# Mutating a nanobody against the ribonuclease P protein

The target was the protein component of ribonuclease P from Bacillota.

Target sequence: MKFSVSMKKNHEFRRLYAKGKSAATPSLVVYFRQTNRDYNKLGVTVSTKVGNAVKRNLVRRRLREIYRLNEERIPKGIDMVVVARQKSPYVSYAELEKAYLYACSRLQILSDLPKSGDNG

Starting nanobody, numbered sequentially rather than by an antibody scheme: QVQLVESGGGLVQPGGSLRLSCAASGRGFRKLDFNWVRQPPGKGLEWVSGITARHGISVYADSVEGRFTIIRDNDKKMVYLQMTSLKTEDTAVYYCAKDNGSQNYNFGGIVSEGQGTQVTVSS

Predicted starting complex, target first:
Amino acid sequence: MKFSVSMKKNHEFRRLYAKGKSAATPSLVVYFRQTNRDYNKLGVTVSTKVGNAVKRNLVRRRLREIYRLNEERIPKGIDMVVVARQKSPYVSYAELEKAYLYACSRLQILSDLPKSGDNG
Amino acid sequence: QVQLVESGGGLVQPGGSLRLSCAASGRGFRKLDFNWVRQPPGKGLEWVSGITARHGISVYADSVEGRFTIIRDNDKKMVYLQMTSLKTEDTAVYYCAKDNGSQNYNFGGIVSEGQGTQVTVSS
Repeated sequence: MKFSVSMKKNHEFRRLYAKGKSAATPSLVVYFRQTNRDYNKLGVTVSTKVGNAVKRNLVRRRLREIYRLNEERIPKGIDMVVVARQKSPYVSYAELEKAYLYACSRLQILSDLPKSGDNG
Repeated sequence: QVQLVESGGGLVQPGGSLRLSCAASGRGFRKLDFNWVRQPPGKGLEWVSGITARHGISVYADSVEGRFTIIRDNDKKMVYLQMTSLKTEDTAVYYCAKDNGSQNYNFGGIVSEGQGTQVTVSS
């Protein structure tokens, strides 16, 4: 990732859930808040209700990859958490990416820049 | 300032197709996200599909994914719902709804604004 690090501390996740802006889709929810930093923190939450460890790890990797490939379309200086919903292991990667981009567009944190060629 | 009028509903057999229309009047159409919601008989409102203003990104409820397509036409100020492979459970009054993208959205925050258009899928 170019300007993002992993969010690791539970209180950072809880703060975003309590006070961040959010947009929901059938497969995921995006939370974000503005910070004073010049880099991003990304958290990915996949609860045990999503599925077994194999399914949860697949969804987590896909969501991190979706973020990574679209990172330059996201503002610097934010914290973001992407929360997988129960259907997430059963949708295609393309559907999951579209849901992510939809949520970011709804939150007005998606730029008009052309999408990365790696998305295709 | 945008007013919405739905049309294009009707009676269709299972497996059939319909295209619903949502005609907008007034100013500010290009800045609004649009959604289709529906109310099945005896049930509450159910979100069907949404499309964003800025990027035109569309998403669908699981029950309609792969069968329905939401389309916006900024020049004509129209939103469409192209429905195919219709099922009896798609029977509902369908509403076009708008929002300005400024609020946190769970699906329950979308409010219908027009009279809706009836879709009946019956063999």

All structures and binding changes here came from computer predictions of each variant's interface, not from measurements.

## Round 1: Arg54→Leu/Asn104→Val

Arg54→Leu/Asn104→Val made a poorer predicted binder than the starting design and was dropped. Arg54 had formed a salt bridge with target Asp112, whereas the uncharged leucine only grazed target Ser105 and Leu110. Binder position 104 made little contact either way, so the lost charge pair was the likelier cause.

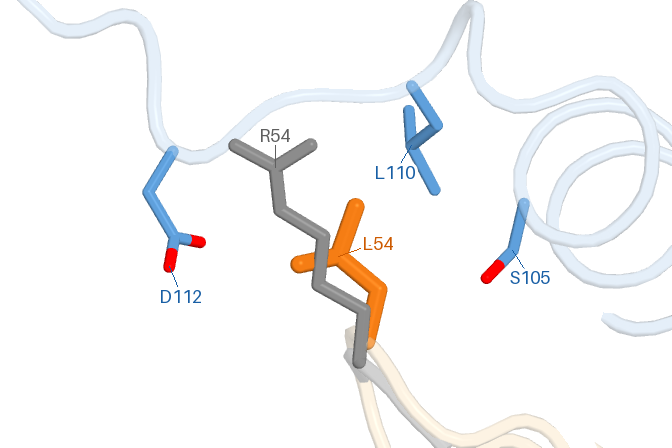
Arg54→Leu, with the old side chain in gray, the new one in orange, and target Ser105, Leu110 and Asp112 in blue. The close-ups each come from a single predicted structure, whose polar contacts are dashed; some don't hold up in repeat predictions, and the text doesn't count them.

## Round 2: Thr52→Leu/Phe107→Asp

Thr52→Leu/Phe107→Asp ranked far worse. Thr52 had nestled against target helix residues Tyr102, Ser105 and Arg106, hydrogen bonding to the serine, while Phe107 had covered target Ala24, Thr25 and Pro26. The variant could not be placed reliably, and this round alone could not separate the two mutations.

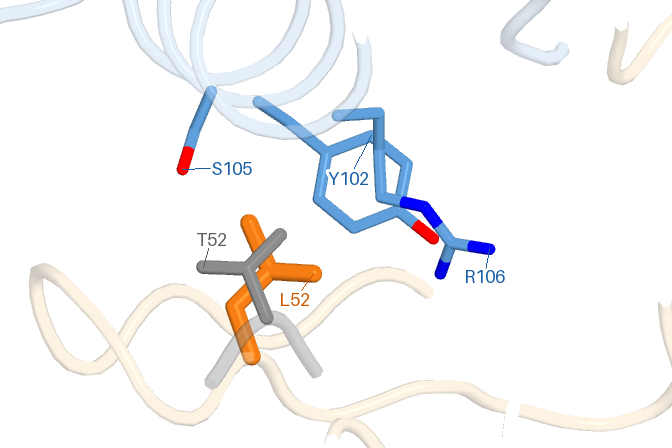
Thr52→Leu beside target Tyr102, Ser105 and Arg106.

## Round 3: His55→Phe

His55→Phe left predicted affinity about the same and was not kept. Histidine had hydrogen bonded to target Ser105 and Asp112 and to the backbone of Leu110 and Ser111. Phenylalanine instead lay against the target's Leu110–Asp112 loop, apparently an even trade of polar bonds for packing.

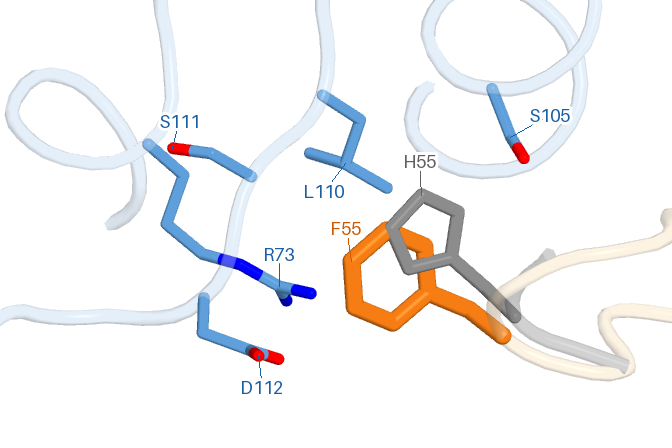
His55→Phe among target Ser105, Leu110, Ser111 and Asp112.

## Round 4: Ile57→Met/Asn100→His

Ile57→Met/Asn100→His was computed to be highly unfavorable. Ile57 had rested on target helix residues Lys98, Leu101 and Tyr102, while Asn100 had only brushed target Gln108. Flexible methionine may have fitted the helix less well than branched isoleucine, but with two mutations and no dependable structure, the cause stayed open.

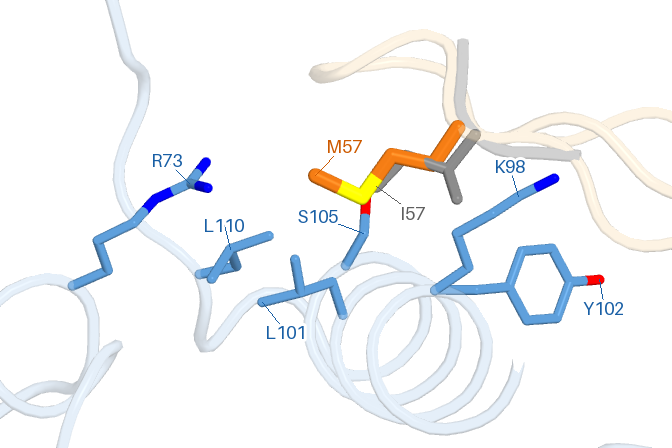
Ile57→Met near target Lys98, Leu101 and Tyr102.

## Round 5: His55→Phe/Phe107→Leu

Predicted affinity was lower with His55→Phe/Phe107→Leu. Phe55 packed as in round 3, but Leu107 scarcely reached target Ala24, Thr25 and Pro26, which the larger ring had covered. Since His55→Phe alone had been neutral, the loss pointed to binder position 107.

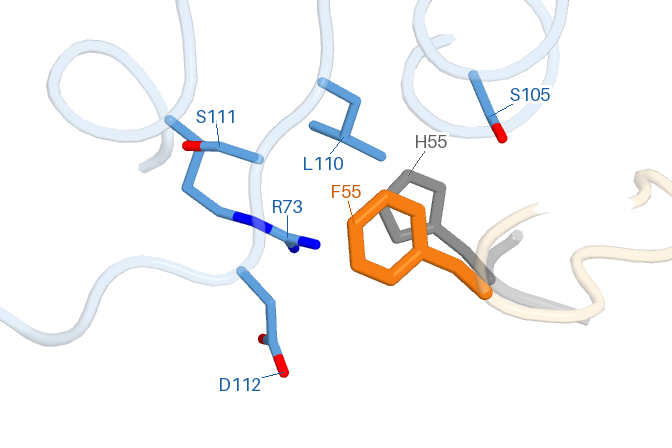
His55→Phe with target Arg73, Ser105 and Leu110–Asp112.

## Round 6: Gln103→Arg

Gln103→Arg ranked about level with the starting design, which remained the current lead. Glutamine had made no lasting contact, and arginine merely skimmed target Ser22. Elsewhere, binder His55 gained packing on target Asp112, and binder Asp62 approached the like-charged target Glu95, with no evident net effect.

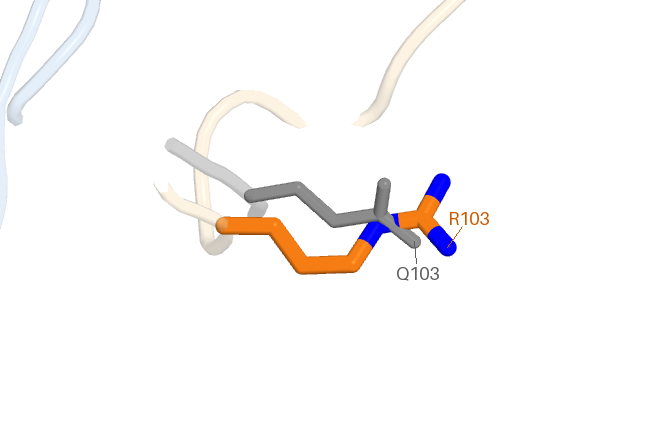
Gln103→Arg, with no target residue near enough to be drawn.

## Round 7: Arg54→Ser

Arg54→Ser was expected to hurt binding and was set aside. The variant's placement was uncertain, but a short, neutral serine could not replace the salt bridge to target Asp112. Together with round 1, this suggested that the position needed arginine's reach and positive charge.

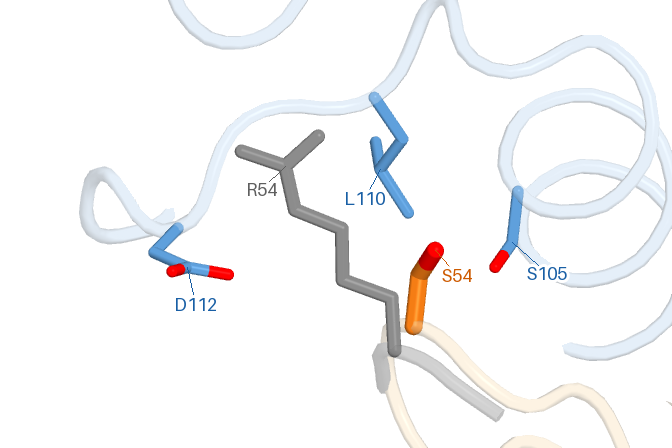
Arg54→Ser near target Ser105, Leu110 and Asp112.

## Round 8: Asp33→Asn

Asp33→Asn gave a better predicted binder, which became the current lead. Aspartate had formed a salt bridge with target Arg106; asparagine packed against that residue and hydrogen bonded to its backbone. Binder Asp99 already paired with the same arginine, so an amide able to donate a hydrogen bond may have been worth more than a second negative charge. A close approach between binder Glu65 and target Glu95, both acidic, also disappeared.

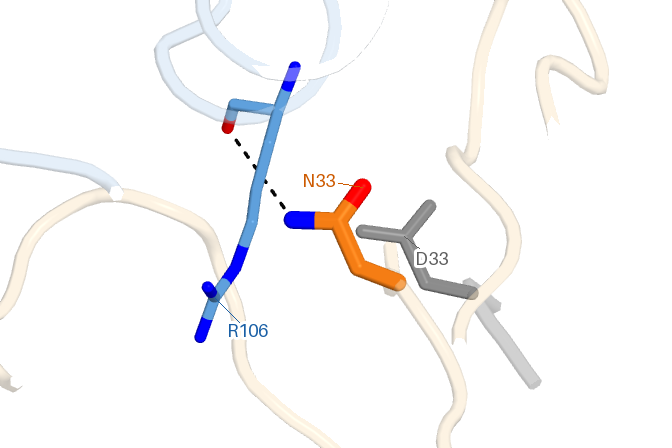
Asp33→Asn beside target Arg106.

## Round 9: His55→Trp

His55→Trp ranked worse than the new lead. Tryptophan lay along target Leu110, Ser111 and Asp112 but gave up histidine's hydrogen bonds. Phenylalanine had made a similar trade without penalty, so the bulkier double ring was perhaps an awkward fit.

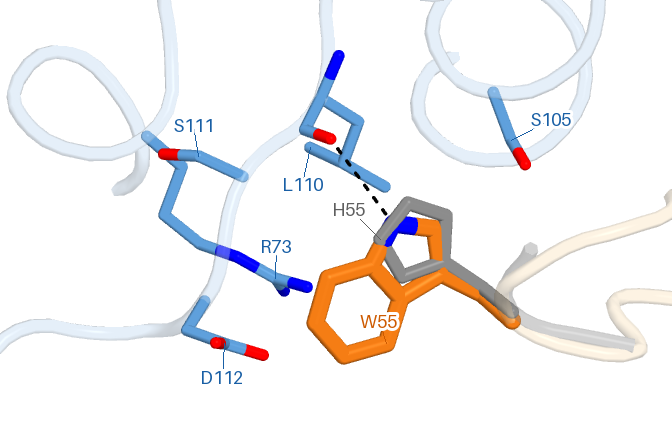
His55→Trp among target Ser105, Leu110, Ser111 and Asp112.

## Round 10: Thr52→Leu

With Thr52→Leu alone, predicted affinity was much lower. No trustworthy complex emerged, as in round 2. Leucine is larger than threonine and lacks its hydroxyl, so it probably crowded the target helix around Tyr102 and Arg106 while forfeiting the hydrogen bond to Ser105.

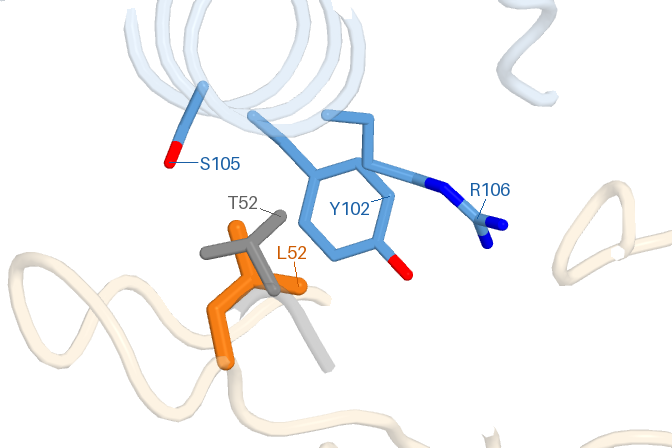
Thr52→Leu facing target Tyr102, Ser105 and Arg106.

## Round 11: Ser102→Tyr/Phe107→Tyr

Ser102→Tyr/Phe107→Tyr was computed to be roughly neutral and was not carried forward. The binder's new Tyr102 leaned on target Lys21, which serine had hardly reached. Binder Tyr107 stayed on target Ala24 but exchanged Thr25 for Arg85. Either both mutations mattered little or their effects canceled.

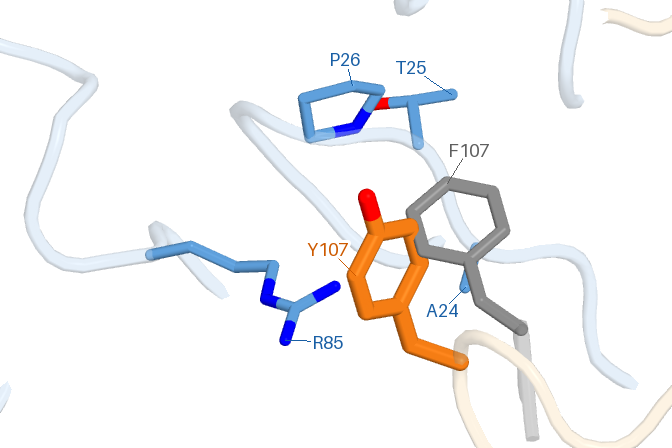
Phe107→Tyr with target Ala24, Thr25, Pro26 and Arg85.

## Round 12: Lys31→Arg/Asp99→Leu

Lys31→Arg/Asp99→Leu produced a far poorer predicted binder, with no reliable docking. The first mutation preserved the charge of a residue that only grazed target Gln108. The second removed the remaining salt bridge to target Arg106, making it the stronger suspect, though it was not tested alone.

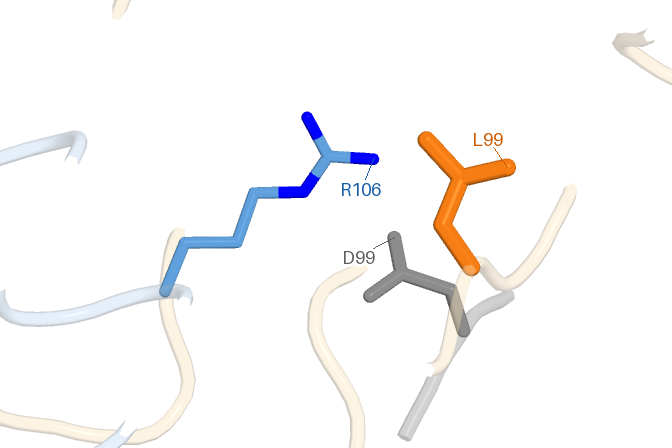
Asp99→Leu near target Arg106, with the variant laid onto the earlier design's pose.

## Round 13: His55→Phe

His55→Phe, now alongside Asn33, ranked better and joined the current lead. Phenylalanine again swapped hydrogen bonds for packing along target Leu110–Asp112, and binder Asp62 regained packing on target Lys87 that it had lost in round 8. The contacts did not clearly explain the difference from round 3, but the mutation's value appeared to depend on its background.

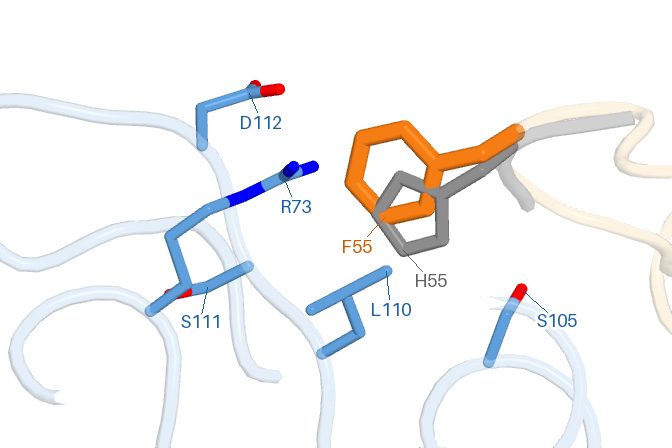
His55→Phe beside target Ser105 and Leu110–Asp112.

## Round 14: Gly101→Pro/Asn106→Gly

Gly101→Pro/Asn106→Gly was computed to be favorable, and both mutations entered the current lead. Pro101 settled against target Gln108, which glycine had only brushed. Asn106 had lacked a steady partner, whereas the Gly106 backbone hydrogen bonded to the backbone of target Ala24 and to target Arg106. Nearby, binder Asn104 gained hydrogen bonds to target Ser22.

Proline may have stiffened the binder loop while glycine let it bend against the target strand, but neither mutation could be credited separately.

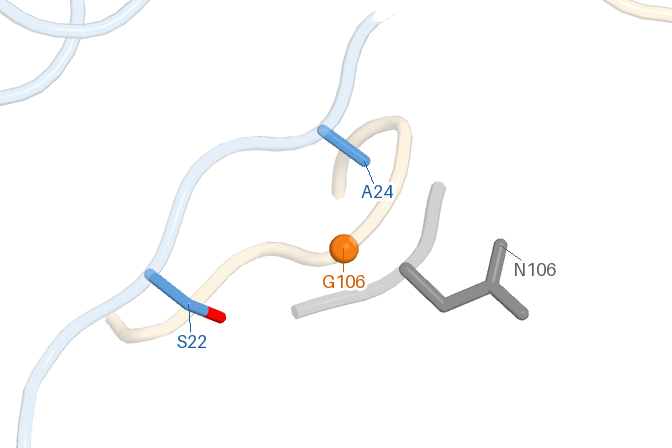
Asn106→Gly near target Ser22 and Ala24.

## Round 15: Phe107→Leu

Phe107→Leu lowered predicted affinity and was discarded. Leucine still covered target Ala24, Thr25 and Pro26, but its backbone no longer bonded to target Arg106. Binder Asn33 also lost its hold on that arginine, and binder Gly106 its bond to target Ala24. The aromatic ring seemed to help position the surrounding interface.

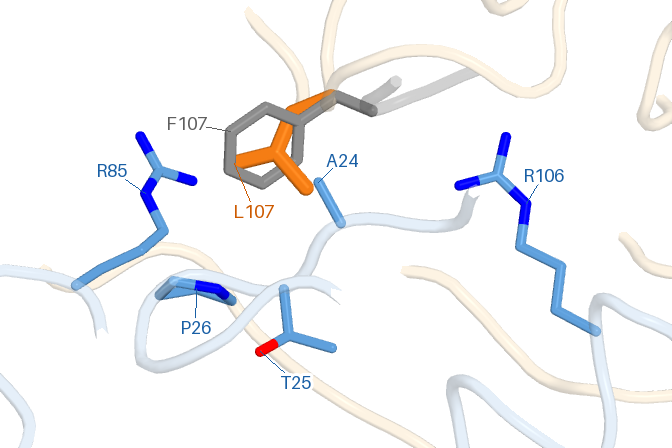
Phe107→Leu among target Ala24, Thr25, Pro26 and Arg106.

## Round 16: Phe107→Pro

Phe107→Pro was expected to hurt binding severely. Of phenylalanine's target contacts, proline kept only Ala24, and binder Asn104 and Gly106 lost their bonds to the target strand's backbone. Proline lacks a backbone NH and restricts the chain's shape, so it plausibly distorted the loop as well as covering less surface.

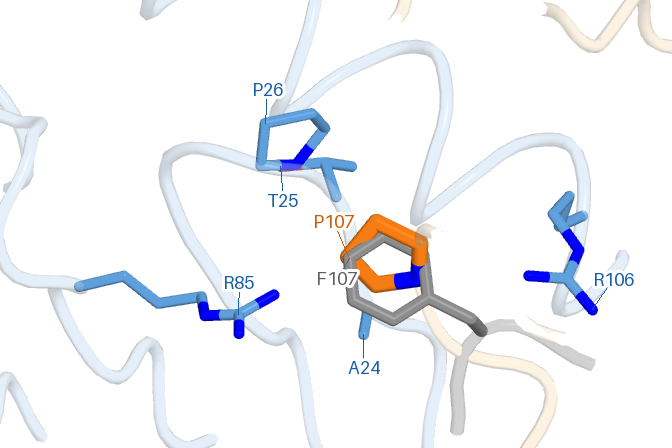
Phe107→Pro with target Ala24, Thr25, Pro26 and Arg106.

## Round 17: Phe55→Asn

Phe55→Asn ranked far worse than the current lead. Asparagine hydrogen bonded to target Ser105 and Asp112, much as histidine had, and still touched Leu110, but no longer packed against Ser111 or Asp112. Those polar bonds apparently could not replace a ring's broad contact.

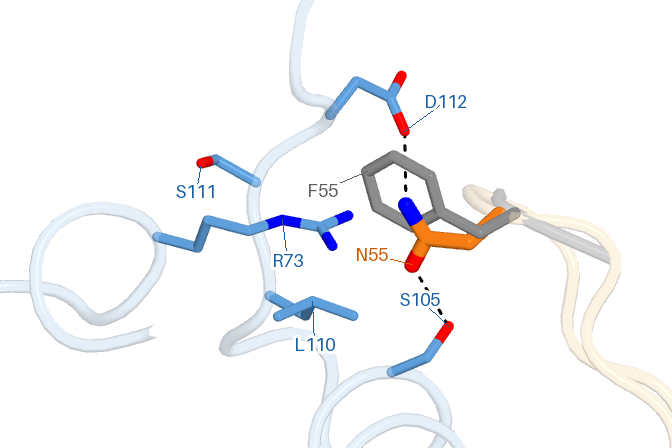
Phe55→Asn among target Ser105, Leu110, Ser111 and Asp112.

## What this target wants from a binder

The best design came from round 14. It carried Asp33→Asn/His55→Phe/Gly101→Pro/Asn106→Gly and was a far better predicted binder than the start, with a confidently modeled interface.

Final sequence: QVQLVESGGGLVQPGGSLRLSCAASGRGFRKLNFNWVRQPPGKGLEWVSGITARFGISVYADSVEGRFTIIRDNDKKMVYLQMTSLKTEDTAVYYCAKDNPSQNYGFGGIVSEGQGTQVTVSS

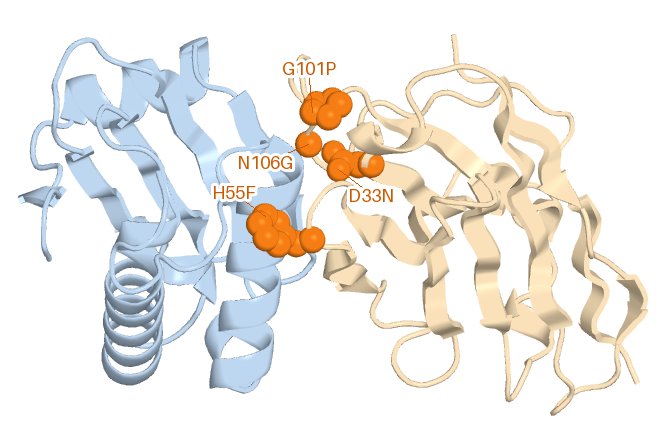
The final complex, with the target in pale blue, the binder in pale orange and the mutated side chains as orange spheres.

Along the target helix, the predictions favored surrounding Arg106 with complementary binder groups: a negative charge at 99, a neutral amide at 33 and backbone hydrogen bonds from 106 and 107. The binder's small, polar Thr52 and branched, hydrophobic Ile57 packed against the same helix.

At the target's Leu110–Asp112 loop, they favored a long, positive side chain at binder position 54 and a single aromatic ring at 55. Along the target's Ser22–Pro26 stretch, they preferred an aromatic residue at binder position 107, in a loop that carried Pro101 and Gly106 together and paired with the target's backbone.

The predictions argued against extra bulk at binder position 52, losing the charge at 54, tryptophan or asparagine at 55, and leucine or proline at 107. Replacing Ile57 or Asp99 also looked risky, although that evidence came only from paired mutations.